# Shaping a nanobody against a bacterial outer membrane β-barrel

A tyrosine on one of the target's strands offers a binder both an aromatic ring to lean on and groups for hydrogen bonding, close to loops that mix small hydrophobic residues with lysines. The target is a bacterial outer membrane protein beta-barrel domain-containing protein, and the binder is a nanobody (VHH).

Target sequence: MKKLLFIAMVAFGLTANAQEEKGGFEKQDLYITGTAGYSQRSVGGVDTDDTVFTFSPSVGYFITDNIALELGVGFGSSKRNQGLGEVKTNSFDINLGGNYFFTPKKDFSFMVGAGLSYGKRSAKQGAVKGPDYNTFGFVIAPGVNYFISESFALRASVGALSYTNVKADVSGAKSNSSFDFNLDFSDINFGLTYKF

Starting nanobody: QLQLVESGGGLVQAGGSMRLSCAASGTIDDYIMGWHRQAPGKQRELVARIYDDDTGYDDSVKGRFTISRDNTKNTVYLQMNSLKVEDTAVYYCAAWNVYDSYYEFLVFAYWGQGTQVTVSS

Numbering runs sequentially along each chain, without an antibody scheme, making that tyrosine target Y133. Initially the nanobody's CDR3 lies against it, CDR2 reaches target V170, and the framework meets target L84 and V128. Nothing here is measured: every structure and outcome is a prediction. Each step mutates the best design so far, the incumbent, and is compared with it.

## Step 1: V98L and Y102L

Together, the CDR3 mutations V98L and Y102L rank higher than the start, and both are kept. L98 preserves a backbone hydrogen bond to target Y133 and packs against target A168. Binder Y102 had no steady partner, whereas L102 meets target T89 and Y133. The pose shifts, bringing binder Y99 against target Y133, V166 and K167. Better hydrophobic packing is a plausible cause, but neither leucine can be credited alone.

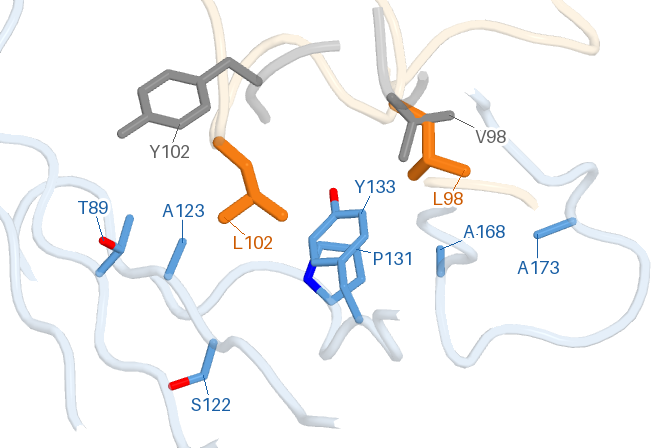
V98L and Y102L near target T89, P131, Y133 and A168, with old side chains gray, new ones orange and target residues blue. Dashes in these pictures mark polar contacts in a single prediction; the text goes by what most predictions agree on, which may be fewer bonds.

## Step 2: Y103V

Y103V, in CDR3, scores far below the incumbent. The tyrosine hydrogen-bonds to target R121 and rests on target V166. Valine touches target R41 and R121, but its side chain cannot hydrogen-bond. In the altered pose, binder Y99 also loses its recently gained packing, suggesting that Y103 helps position the loop.

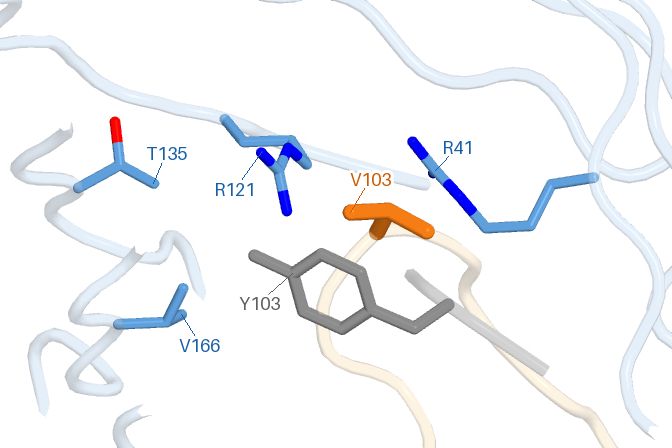
Y103V with target R41, R121 and V166.

## Step 3: Y57F

The CDR2 mutation Y57F ranks level with the incumbent and is not adopted. Either ring only grazes target A127 and V128, so the hydroxyl appears to matter little.

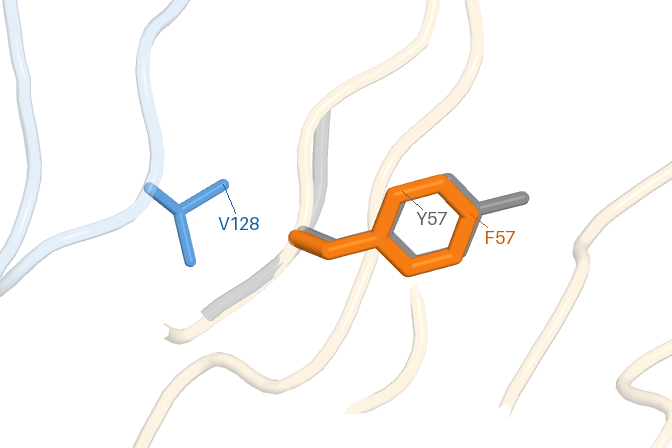
Y57F beside target V128.

## Step 4: Y99V

With Y99V in CDR3, the design ranks lower. The tyrosine lies against target Y133, V166 to A168 and K174 to N176, and hydrogen-bonds to the backbone of A168 and K174. Valine reaches only N176. The nanobody shifts, and a new salt bridge from binder D30 to target K174 apparently cannot repay the loss of the ring and hydroxyl.

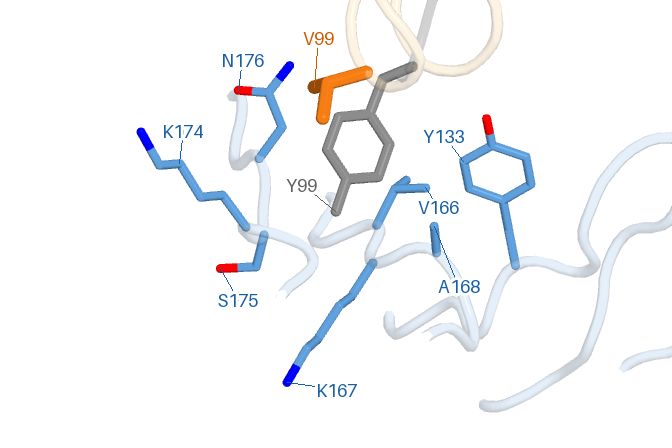
Y99V among target Y133, V166, A168, K174 and N176.

## Step 5: F105P

F105P, also in CDR3, scores below the incumbent. Phenylalanine rests against target R80 and Q82, while proline, in a changed pose, meets target A123 and Y133. Binder Y99 again parts from target Y133, V166 and K167. Proline restricts the backbone and may force a less suitable loop shape.

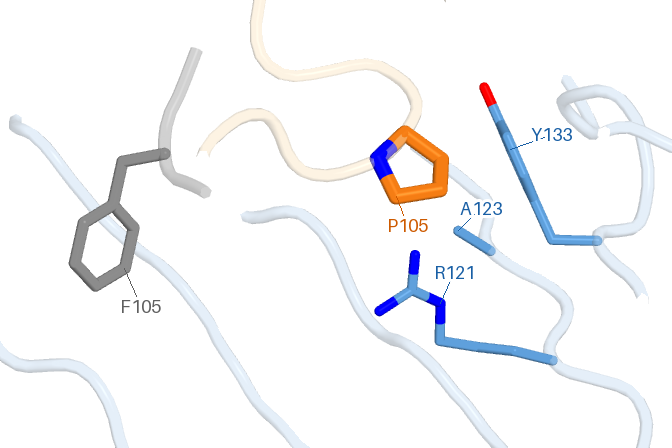
F105P near target R121, A123 and Y133, with the old binder overlaid on the new pose.

## Step 6: Y99K and Y103M

Pairing Y99K with Y103M puts the design far below the incumbent. The variant cannot be placed reliably on the target, so its contacts are unknown. Both CDR3 tyrosines supplied packing and hydrogen bonds, and their removal is the likely cause, though the blame cannot be divided.

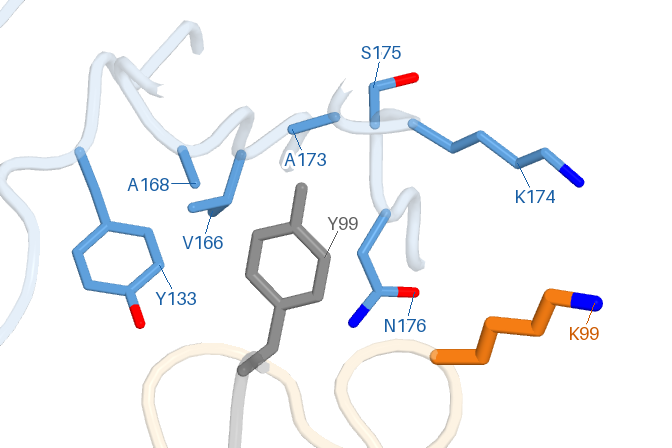
Y99K, with the variant superimposed on the earlier pose, near target Y133, V166 and K174.

## Step 7: Y99R

The single mutation Y99R ranks far lower. Arginine contacts target N176 but gives up the tyrosine's wider packing and brings a positive charge close to target K174. As the pose moves, binder L98 loses its hydrogen bond to target Y133, and binder Y103 its bond to target R121. Charge repulsion may explain why arginine fares worse than valine.

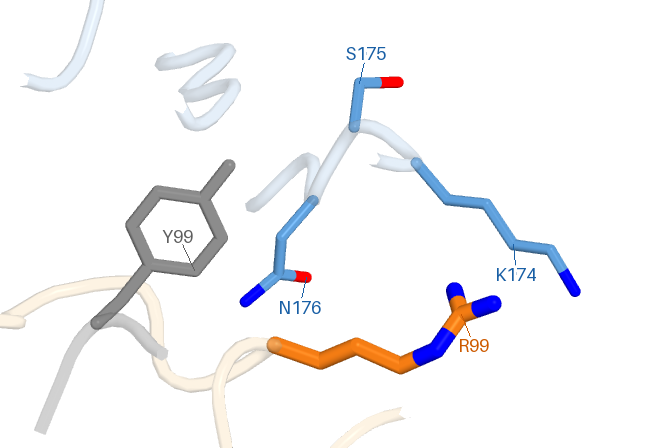
Y99R beside target K174, S175 and N176, with the old binder overlaid on the new pose.

## Step 8: D52I

In CDR2, D52I scores above the incumbent and is carried forward. Aspartate merely brushes target S171, whereas isoleucine settles against target V170, G172 and A173. These residues offer no charged partner, so a hydrophobic side chain probably suits them better. Binder Y51 also reaches target A173 and binder D30 pairs with target K174, although some contacts of binder L98 and Y99 lapse.

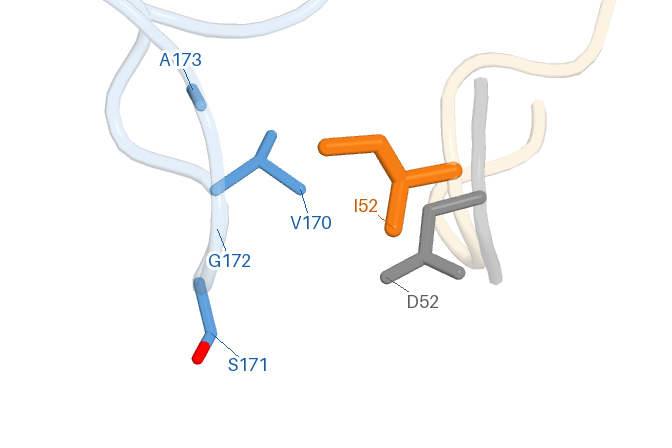
D52I beside the target loop from V170 to A173.

## Step 9: S101E

S101E leaves the ranking essentially unchanged, so serine stays in CDR3. Both side chains scarcely reach target R80. An opposite charge nearby does not guarantee a salt bridge.

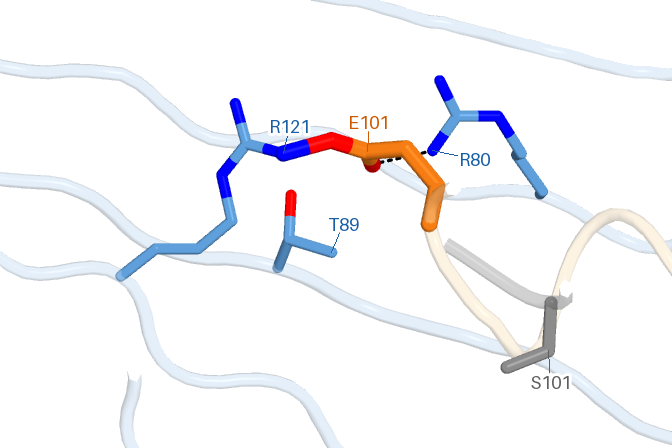
S101E near target R80, T89 and R121, with the old binder overlaid on the new pose.

## Step 10: I52L and E104Q

Combined, I52L and E104Q score about even with the incumbent, and neither is kept. Leucine covers target V170, G172 and A173 as isoleucine does, suggesting that either shape serves. In CDR3, Q104 replaces a glancing contact with target R80 by a backbone hydrogen bond, with no net benefit to the pair.

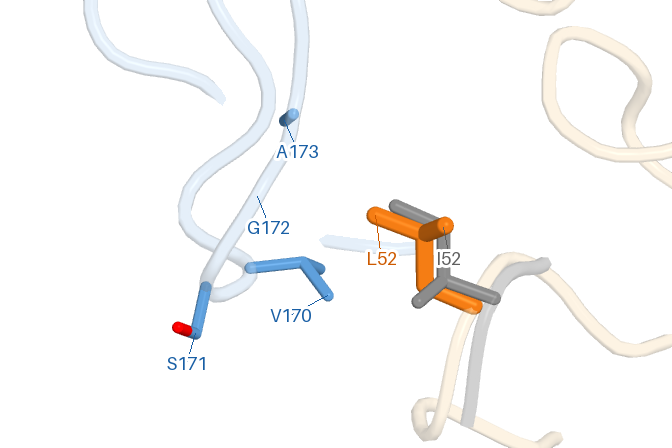
I52L with target V170, S171, G172 and A173.

## Step 11: D54I

A design carrying D54I in CDR2 ranks far lower. Aspartate and isoleucine both lie against target V170. Elsewhere, binder I52 loses target G172 and binder V107 gains target Q82, modest changes that do not explain so large a drop. The substitution that helps at position 52 does not transfer to this nearby site.

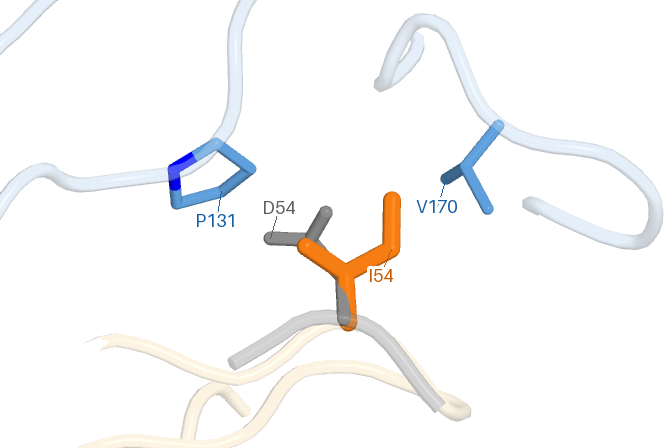
D54I near target P131 and V170.

## Step 12: E104D

E104D ranks alongside the incumbent, which stays. Glutamate is only marginally in contact with target R80, while the shorter aspartate packs against it, forms a salt bridge with it and hydrogen-bonds to target Q82. The cost of stripping water from these polar groups may cancel the gain.

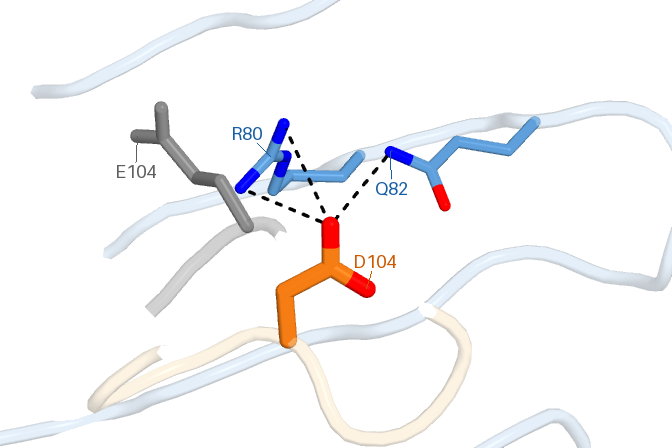
E104D with target R80 and Q82, the old binder overlaid on the new pose.

## Step 13: F105G

F105G ranks higher and gives the new incumbent. By now the phenylalanine only skims target V43 and R80. With glycine in its place, the backbone at binder positions 103, 105 and 107 hydrogen-bonds to target Q82, and binder W96 gains contact with target L84. Glycine's flexibility plausibly lets CDR3 fit against this target loop, which would also agree with the lower rank of rigid proline in an earlier background.

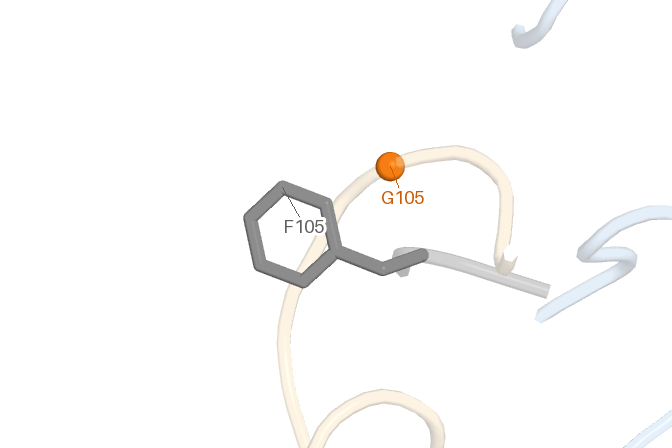
F105G, with the old binder overlaid on the new pose and no target residue near enough to be drawn.

## Step 14: D30E

The CDR1 mutation D30E scores on a par with the incumbent and is set aside. Aspartate forms a salt bridge with target K174, which the longer glutamate hardly contacts. That bridge therefore seems to contribute little.

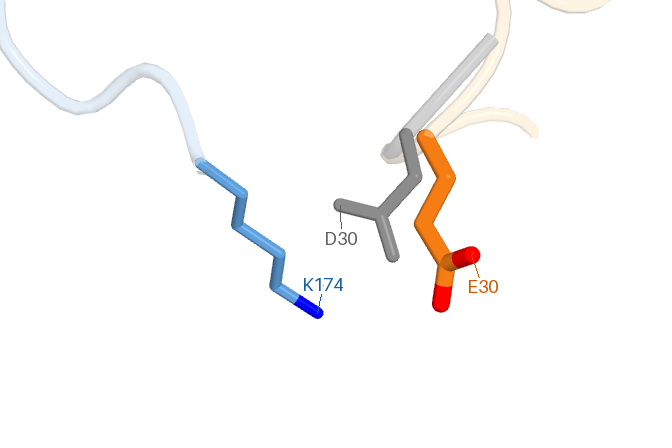
D30E beside target K174.

## Step 15: W96Y

W96Y, near the base of CDR3, ranks lower. Tryptophan leans on target L84, but the smaller tyrosine finds no lasting partner. Despite some new packing elsewhere, binder L98 leaves target P131 and binder Y103 loses its hydrogen bonds to target Q82 and N176. The larger ring may both cover L84 and brace CDR3.

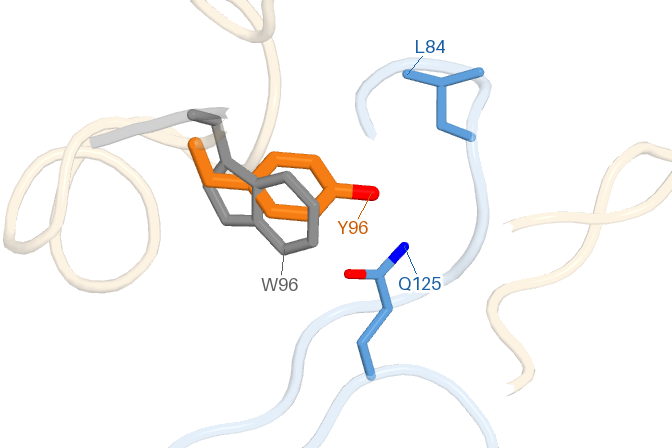
W96Y with target L84 and Q125.

## What this target wants

The best design is that of step 13, carrying D52I, V98L, Y102L and F105G. It ranks far higher than the start, and its interface is predicted with confidence.

Final nanobody: QLQLVESGGGLVQAGGSMRLSCAASGTIDDYIMGWHRQAPGKQRELVARIYIDDTGYDDSVKGRFTISRDNTKNTVYLQMNSLKVEDTAVYYCAAWNLYDSLYEGLVFAYWGQGTQVTVSS

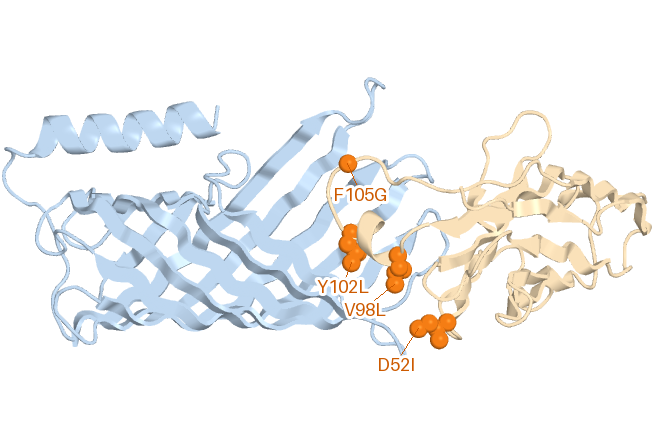
The final complex, with the target pale blue, the binder pale orange and side chains that differ from the start as orange spheres.

The predictions favor a CDR3 anchored by tyrosine at position 99, packed among target Y133, V166, K167 and N176 and hydrogen-bonded to the backbone of A168 and K174. Leucines at binder 98 and 102, tested only together, add hydrophobic cover over target Y133, and tyrosine is preferred to valine at binder 103.

Against the target's Q82 to L84 loop, they favor glycine at binder 105, with backbone hydrogen bonds to Q82, and tryptophan at binder 96 against L84. The target's V170 to A173 loop calls for an aliphatic side chain at binder 52, isoleucine or probably leucine, with aspartate retained at 54.

The substitutions tried at binder 30, 57, 101 and 104 make little difference, even when a salt bridge comes or goes. For stronger predicted binding, avoid a small or positively charged residue at 99, valine at 103, proline at 105, isoleucine at 54 and tyrosine at 96.